# Fitting an antibody to signal recognition particle 19 kDa protein

The surface covered by this antibody Fv is made of helices and neighbouring loops, where leucine, isoleucine, proline and aromatic side chains lie among lysines and other polar residues. It belongs to the signal recognition particle 19 kDa protein of Pyrococcus abyssi.

Target sequence: MSKFVIWTSELDSRLSKKYGRVVPRNLAVERPSIEEIEEAAKSLGFKVLQVEREKLNPKLSGIDEDLRTYGRIIIESPYGKAKTLKIIAQKIRELRRRR

Starting antibody: VH: EVQLVESGGGLVQPGGSLRLSCAASGFTVGDDTMNWVRQAPGKGLEWVGEIESKDLKSTTHYAESVKGRFTISRDDSKNSLYLQMNSLKTEDTAVYYCARNLIGFAFALPRNRKGYPWGQGTTVTVSS VL: DIVMTQTPLSLSVTPGQPASISCKSSQSLELLLFFIQLNWVLQKPGQSPQRLIYEASNRFSGVPDRFSGSGSGTDFTLKISRVEAEDVGVYYCMQTKRDPTFGQGTKLEIK

Predicted complex (target, then binder):
Amino acid sequence: MSKFVIWTSELDSRLSKKYGRVVPRNLAVERPSIEEIEEAAKSLGFKVLQVEREKLNPKLSGIDEDLRTYGRIIIESPYGKAKTLKIIAQKIRELRRRR
Amino acid sequence: EVQLVESGGGLVQPGGSLRLSCAASGFTVGDDTMNWVRQAPGKGLEWVGEIESKDLKSTTHYAESVKGRFTISRDDSKNSLYLQMNSLKTEDTAVYYCARNLIGFAFALPRNRKGYPWGQGTTVTVSS
Amino acid sequence: DIVMTQTPLSLSVTPGQPASISCKSSQSLELLLFFIQLNWVLQKPGQSPQRLIYEASNRFSGVPDRFSGSGSGTDFTLKISRVEAEDVGVYYCMQTKRDPTFGQGTKLEIK
Repeated sequence: MSKFVIWTSELDSRLSKKYGRVVPRNLAVERPSIEEIEEAAKSLGFKVLQVEREKLNPKLSGIDEDLRTYGRIIIESPYGKAKTLKIIAQKIRELRRRR
Repeated sequence: EVQLVESGGGLVQPGGSLRLSCAASGFTVGDDTMNWVRQAPGKGLEWVGEIESKDLKSTTHYAESVKGRFTISRDDSKNSLYLQMNSLKTEDTAVYYCARNLIGFAFALPRNRKGYPWGQGTTVTVSS
Repeated sequence: DIVMTQTPLSLSVTPGQPASISCKSSQSLELLLFFIQLNWVLQKPGQSPQRLIYEASNRFSGVPDRFSGSGSGTDFTLKISRVEAEDVGVYYCMQTKRDPTFGQGTKLEIK
């Protein structure tokens, strides 16, 4: 099991890799909320260790205000961070389709 | 040791109501998604519905055949799951099982890779 | 709903001989890029269902290695390399990509 931090910006299709996106844009999610990431992680069985809703990724310093996205979550996963982010992104897409 | 025990089955007339209970031991019922699955006499298995864990806001989902008539709930203080069945029909005649988490992801399973056991079932007969 | 179709619906096998059960789904059971949401369940006579296989090919702990699952997309197979008397029962495939649905069941008997 690995522990790591996930920022909302890391899954956000609106952002470039320069501003912290990790998930390929075609697999990312537009404007994901920290609540959506938490829900997706829990529904998948990843252990959520901590949620910090108001934190801003330092990489977003200086970005336009309407592109700022807040929040980070610390989780445990049996996978590496990049794979886990892709899985979470796909789960968020699934959850949005059910709404 | 994990156990699920269903109760509350019986004979009821069409249009009637019945409440089934599922008592859990060996785990906290609110930590997992819980399911009801039924089996009509001589027939196969049919999923009835689920209630998601507390972490997922205890959201419920139902099979189309029971939607609007059946309600799943959980009582954390009694570590129990319930199925409230209203407007019963003869086709609701079945053995009803409760089952812990049906998701098949490898990482969502217990570390020892044991499948979660189902309960022994409780029989509901809807007949005139 | 995703429809699950099993063949055959009944199977009579001499002890020690192999058995094979097919399950077809009305749509792909691949989910979240990496996972196959196909499971196998056994219900022995007079007993509650028990899980055998998850993600198409992985055995639950305690399931004998004579059971093997395979398949992807919409086509799946459960094989028993050498049937034993304790394997009698009804085998169901179950999908968990959406609200769970089961195949009709395959009754395995010893002759």

All structures and binding outcomes here are computed, not measured in the lab. Residues are numbered sequentially along each chain, without an antibody numbering scheme. Each round changes the best design so far, called the parent sequence, and is compared with it.

## The contact residues of CDR-H2, CDR-H3 and CDR-L1

Q: In round 1, is heavy-chain L56D + light-chain L33Y + light-chain F34Y deleterious to predicted binding?

A: Yes, it is predicted to be deleterious. In the parent sequence, heavy-chain L56 rests against target K42 and S43, light-chain L33 against target L27 and Q90, and light-chain F34 against target K83 and I87. The variant cannot be placed reliably on the target. Added charge or bulk may spoil the packing, but no single change can be blamed. The parent sequence stays.

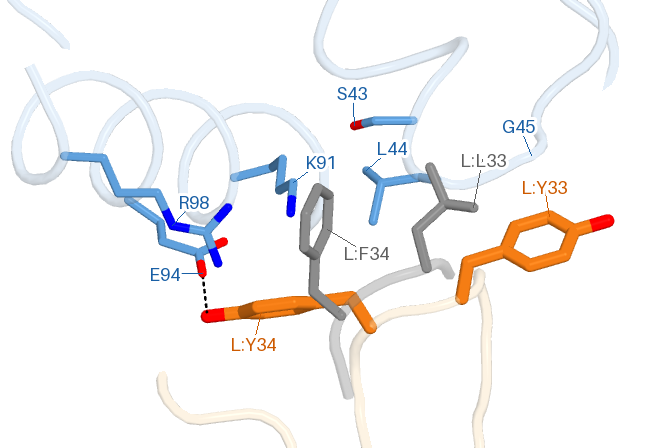
Light-chain F34Y and L33Y, with the old binder laid onto the new pose, old side chains gray, new ones orange, and target S43, L44, G45, K91, E94 and R98 blue. These views use one predicted model apiece and draw its polar contacts as dashes; the text follows the consensus of the predictions, so the two can differ.

Q: In round 2, what does heavy-chain L56N + heavy-chain F107E + light-chain F34L do to modelled binding?

A: It impairs predicted binding and is dropped. Heavy-chain F107 lies against target L44, F46, P78 and Y79, a largely nonpolar patch where glutamate would probably be costly to bury. Two other contact residues change with it, however, and no dependable pose emerges.

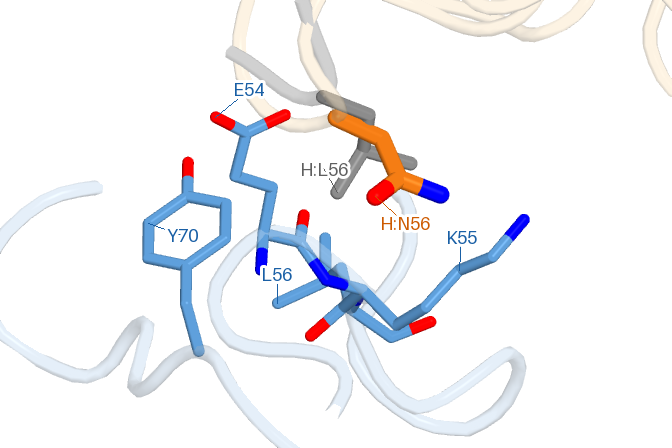
Heavy-chain L56N with target E54, K55, L56 and Y70, the old binder overlaid on the new pose.

Q: In round 3, does heavy-chain D55A + heavy-chain F107L + light-chain K97L raise computed binding?

A: It doesn't; it lowers predicted binding and is set aside. Heavy-chain D55 touches target K42, heavy-chain F107 covers the nonpolar patch, and light-chain K97 has no steady partner. The new pose is uncertain, and the three effects cannot be separated.

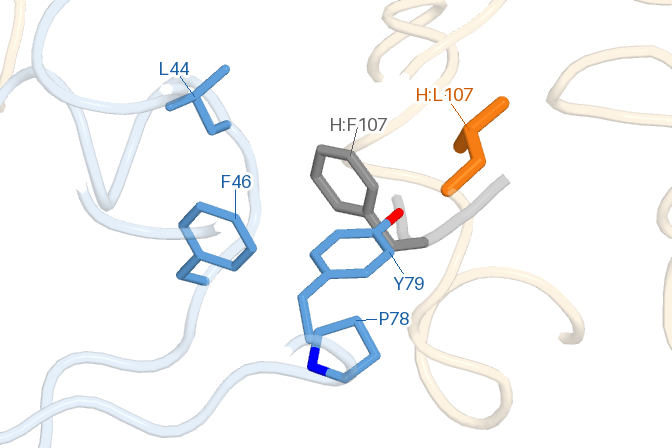
Heavy-chain F107L with target L44, F46, P78 and Y79.

Q: In round 4, would the heavy-chain L56Q variant be expected to bind less well than the parent sequence?

A: Yes, weaker binding is predicted, so leucine stays. Its packing against target K42 and S43 gives way to an unresolved pose. Lysine has a long hydrocarbon stem, which a leucine may cover better than a polar amide does.

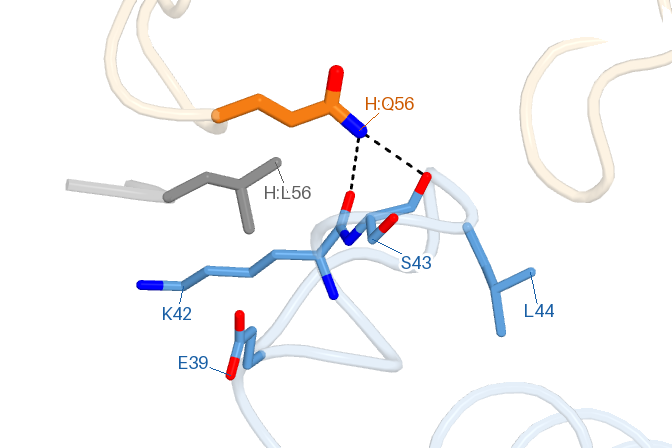
Heavy-chain L56Q with target E39, K42, S43 and L44.

Q: In round 5, would ordering heavy-chain L56T be expected to give me a better binder?

A: No, a worse binder is predicted, and the change is dropped. Threonine is shorter and more polar than leucine, and the pose again becomes uncertain. With the other loops as they stand, the antibody seems to depend on leucine's contact with target K42 and S43.

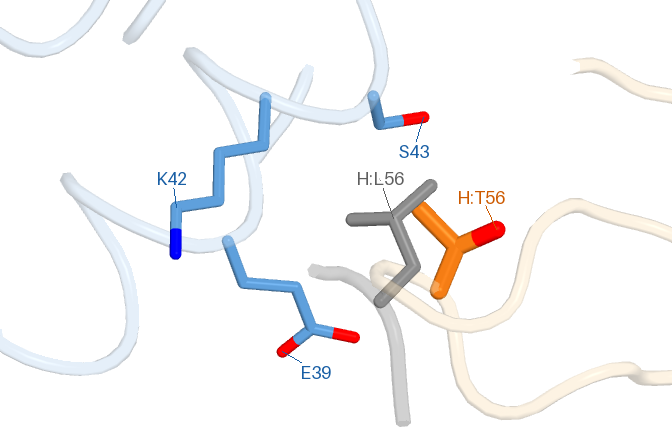
Heavy-chain L56T with target E39, K42 and S43.

Q: In round 6, what does heavy-chain F105G do to the predicted strength of the complex?

A: It weakens the modelled complex and is not kept. The ring that lies against target L44 disappears, and no reliable pose remains. Lost packing, a more flexible backbone or both could be responsible.

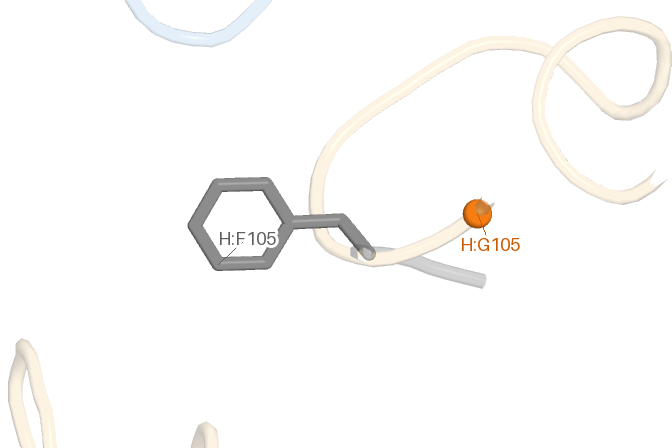
Heavy-chain F105G, the old binder overlaid on the new pose, with no target residue near enough to draw.

Q: In round 7, is light-chain F35Y deleterious to modelled binding?

A: Yes, it is predicted to be deleterious, so phenylalanine stays. Its ring sits against target I87, whose side chain offers an added hydroxyl no hydrogen-bond partner. That may be the cost, though the variant's pose is too uncertain to confirm it.

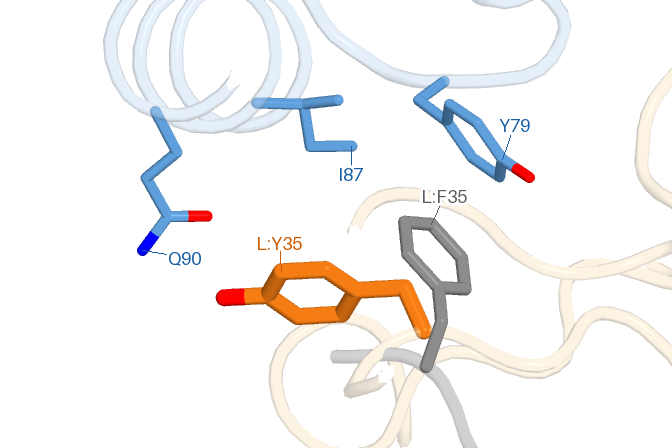
Light-chain F35Y with target Y79, I87 and Q90.

Q: In round 8, how does heavy-chain L56E + heavy-chain F107M + light-chain L33T affect predicted binding?

A: It impairs computed binding and is discarded. The side chains facing target K42 and S43, the patch around target F46, and target L27 and Q90 all change at once. No trustworthy pose shows which matters most.

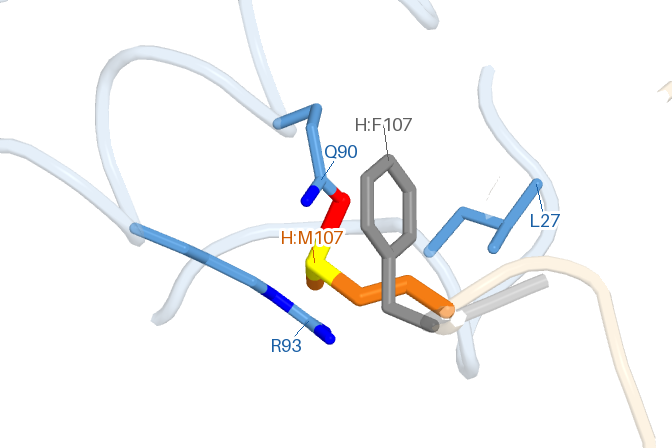
Heavy-chain F107M with target L27, Q90 and R93, the old binder overlaid on the new pose.

## The margins of the interface

Q: In round 9, does heavy-chain P110L raise computed binding?

A: It does, by prediction, and it joins the parent sequence. Neither residue touches the target steadily, so direct contacts do not explain the gain. Removing proline's backbone restraint may let CDR-H3 settle differently: heavy-chain F107 now lies against target M1, G45, F46 and P78.

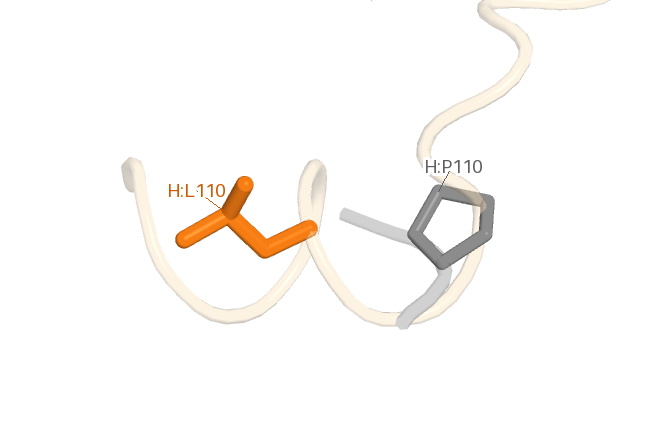
Heavy-chain P110L, the old binder overlaid on the new pose, with no target residue in drawing range.

Q: In round 10, would the heavy-chain T33A + heavy-chain G115A + light-chain K97L variant be expected to bind less well than the parent sequence?

A: Yes, weaker binding is predicted, and the parent sequence stands. None of the old residues has a steady contact, and of the new ones only light-chain L97 grazes the target, at E94. Yet the pose shifts. Heavy-chain E50 and E52 gain salt bridges to target R98, and heavy-chain L56 trades target K42 for E39. Heavy-chain F105 loses target L44, and heavy-chain F107 loses target G45. The new charge pairs apparently do not repay the disturbed packing.

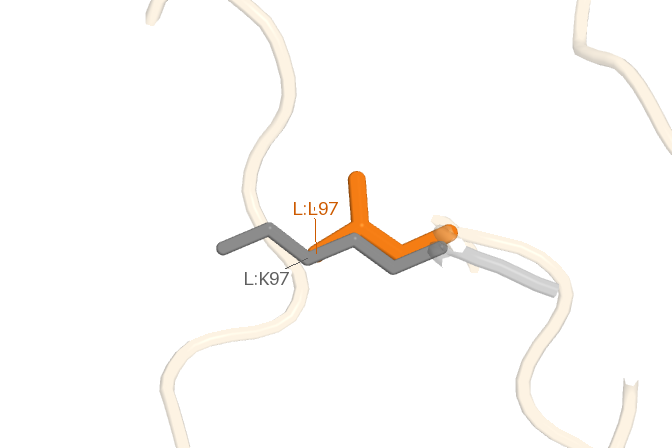
Light-chain K97L, the old binder overlaid on the new pose, with no target residue near enough to draw.

Q: In round 11, would ordering heavy-chain T33Q + heavy-chain A108E + light-chain K97L be expected to give me a better binder?

A: No, a far worse binder is predicted, and the set is dropped. Of the old residues, only heavy-chain A108 brushes the target, at L44. A larger, charged glutamate may fit poorly there, but the change is not isolated and the new pose is unreliable.

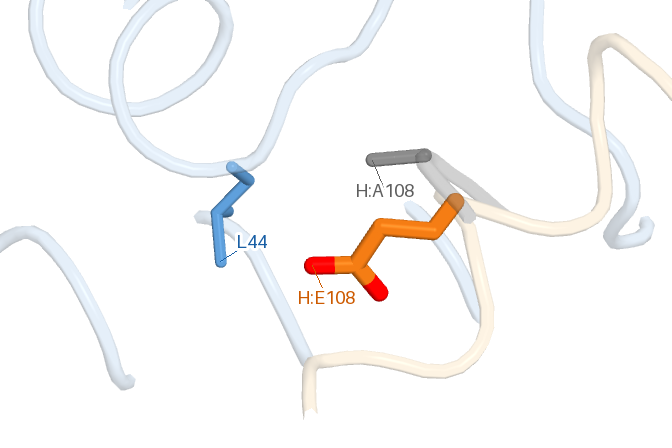
Heavy-chain A108E with target L44.

## The target's L44 region and the helix beside it

Q: In round 12, what does heavy-chain A106P + F107I + A108Q do to the modelled strength of the complex?

A: Nothing notable is predicted, so the parent sequence stays. Where heavy-chain A106 grazes target Y79, proline sits against F46, P78 and Y79. Heavy-chain I107 keeps target M1 but trades G45, F46 and P78 for K47 and E76, while position 108 shifts its faint contact from target L44 to G45. Heavy-chain L110 gains target M1 and P78. Against these gains, contacts with target K42, L44 and L27 are lost, and heavy-chain R111 nears the like charge of target K47. The effects seem to cancel.

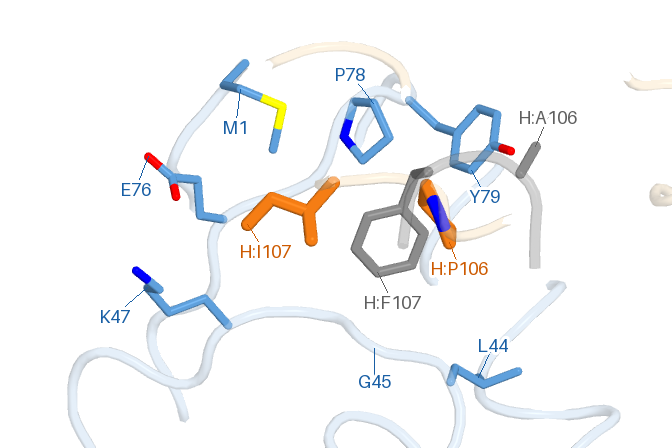
Heavy-chain F107I and A106P with target M1, L44, G45, K47, E76, P78 and Y79.

Q: In round 13, is heavy-chain F107L deleterious to computed binding?

A: No, it is predicted to be neutral, and it is not adopted. Leucine gives up the ring's contacts with target M1, G45, F46 and P78 and only skims Y79, while light-chain L32 loses target K91. Neighbours appear to compensate: heavy-chain A106 makes a backbone hydrogen bond with target L44 and meets G45, and heavy-chain A108 reaches target P78.

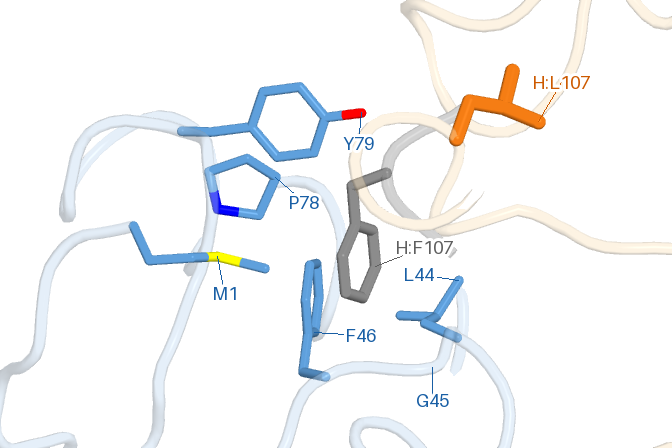
Heavy-chain F107L with target M1, L44, G45, F46, P78 and Y79.

Q: In round 14, what does light-chain L33Q do to modelled binding?

A: It greatly impairs predicted binding, so leucine stays. Leucine nestles against target L27 and Q90, whereas glutamine leaves no credible pose. This single change suggests that nonpolar packing here is an important anchor.

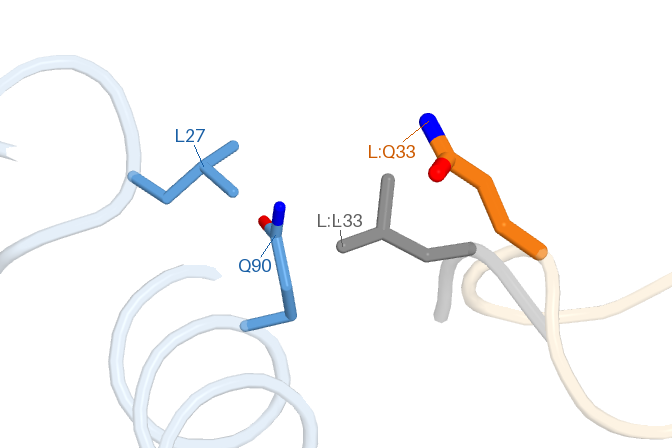
Light-chain L33Q with target L27 and Q90.

Q: In round 15, does heavy-chain F107H raise computed binding?

A: It does raise predicted binding, and it is carried forward. Histidine keeps the packing against target F46 and P78, exchanges that against M1 and G45 for Y79, and hydrogen-bonds to Y79 and the L44 backbone. The patch seems to reward a residue that satisfies its polar groups while covering it.

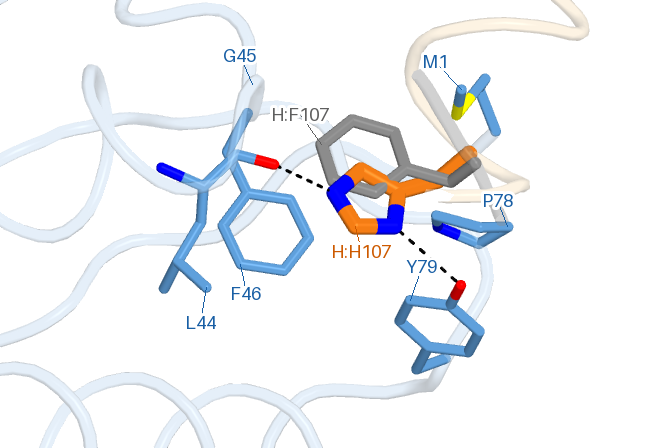
Heavy-chain F107H with target M1, L44, G45, F46, P78 and Y79.

Q: In round 16, would the heavy-chain F105R + heavy-chain H107L + light-chain L31Y variant be expected to bind less well than the parent sequence?

A: No; far better binding is predicted, and all three changes are kept. Light-chain L31 has no steady contact, but tyrosine hydrogen-bonds to target K91 and E94 and leans on E94. Heavy-chain L107 gives up histidine's contacts with target P78 and Y79, keeps F46, and bonds backbone to backbone with L44. Heavy-chain R105 only brushes target S43, and light-chain L32 takes over the lost ring's packing against target L44. The tyrosine's bonds plausibly contribute, but the credit belongs to the set.

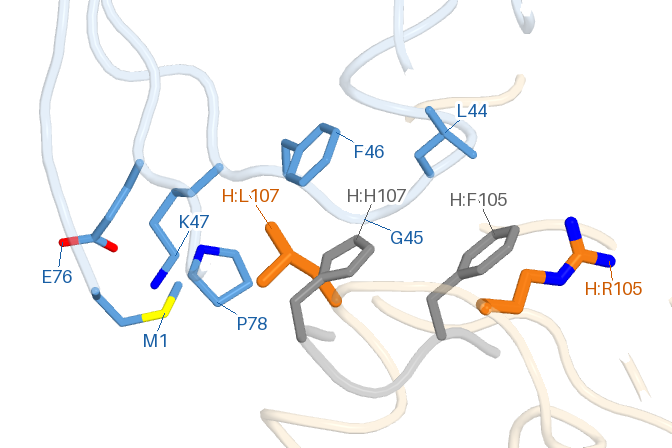
Heavy-chain H107L and F105R with target M1, L44, G45, F46, K47, E76 and P78.

Q: In round 17, would ordering heavy-chain L56S + A106D + A108G be expected to give me a better binder?

A: Yes, a better binder is predicted, and it becomes the parent sequence. Heavy-chain G108 turns a faint touch on target L44 into a backbone hydrogen bond, perhaps through glycine's conformational freedom. Heavy-chain D106 skims target S43, L44 and G45, where alanine skims L44 and Y79. Heavy-chain L109 gains packing against target G45, and heavy-chain R113 a hydrogen bond to target Y79. Heavy-chain S56 keeps only a light touch on target K42 and S43, so the CDR-H3 gains may be covering a loss there.

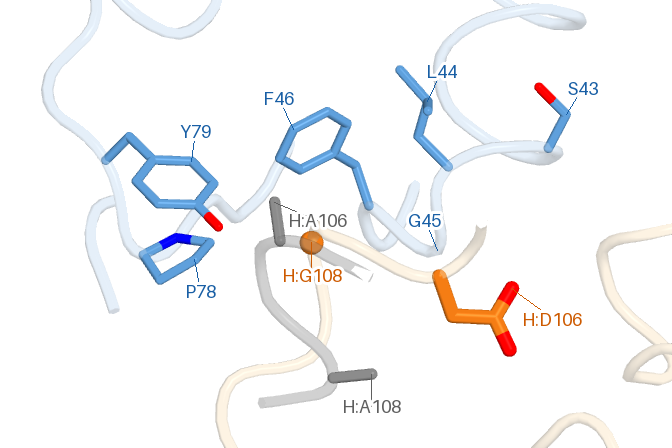
Heavy-chain A108G and A106D with target S43, L44, G45, F46, P78 and Y79, the old binder overlaid on the new pose.

## The whole interface

The best design comes from round 17 and is predicted to bind far better than the start, with a confidently modelled interface. It carries heavy-chain L56S + F105R + A106D + F107L + A108G + P110L and light-chain L31Y.

Final antibody: VH: EVQLVESGGGLVQPGGSLRLSCAASGFTVGDDTMNWVRQAPGKGLEWVGEIESKDSKSTTHYAESVKGRFTISRDDSKNSLYLQMNSLKTEDTAVYYCARNLIGRDLGLLRNRKGYPWGQGTTVTVSS VL: DIVMTQTPLSLSVTPGQPASISCKSSQSLEYLLFFIQLNWVLQKPGQSPQRLIYEASNRFSGVPDRFSGSGSGTDFTLKISRVEAEDVGVYYCMQTKRDPTFGQGTKLEIK

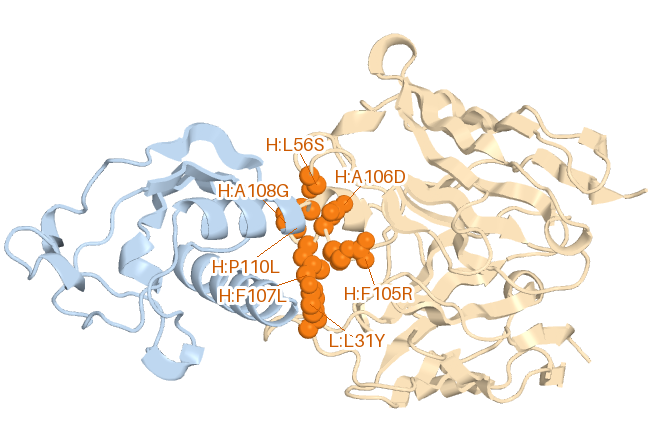
The final complex, with the target pale blue, the binder pale orange and side chains that differ from the start as orange spheres.

On the target's helices, the predictions favor a nonpolar run in CDR-L1. Light-chain L32 covers target L44, Q90 and K91; light-chain L33 covers target L27 and Q90; light-chain F34 covers target K83, K86 and I87; and light-chain F35 covers target Y79 and I87. Beside them, a tyrosine at light-chain 31 supplies hydrogen bonds to target K91 and E94.

Around target L44, they favor a CDR-H3 whose backbone can come close. Heavy-chain L107 and G108 both bond to the backbone of target L44, heavy-chain L109 and L110 cover target G45 and P78, and heavy-chain L107 and R113 bond to target Y79. Heavy-chain 107 need not be aromatic: histidine helps alone, while leucine is neutral alone and appears in the best combination. Leucine is preferred to proline at heavy-chain 110.

The predictions argue against glutamine at light-chain 33, tyrosine at light-chain 35 and glycine at heavy-chain 105. Every set containing light-chain K97L fares worse, although that change is never tested alone. Polar replacements for heavy-chain L56 also call for caution, since the only one in an improved design arrives together with new CDR-H3 contacts.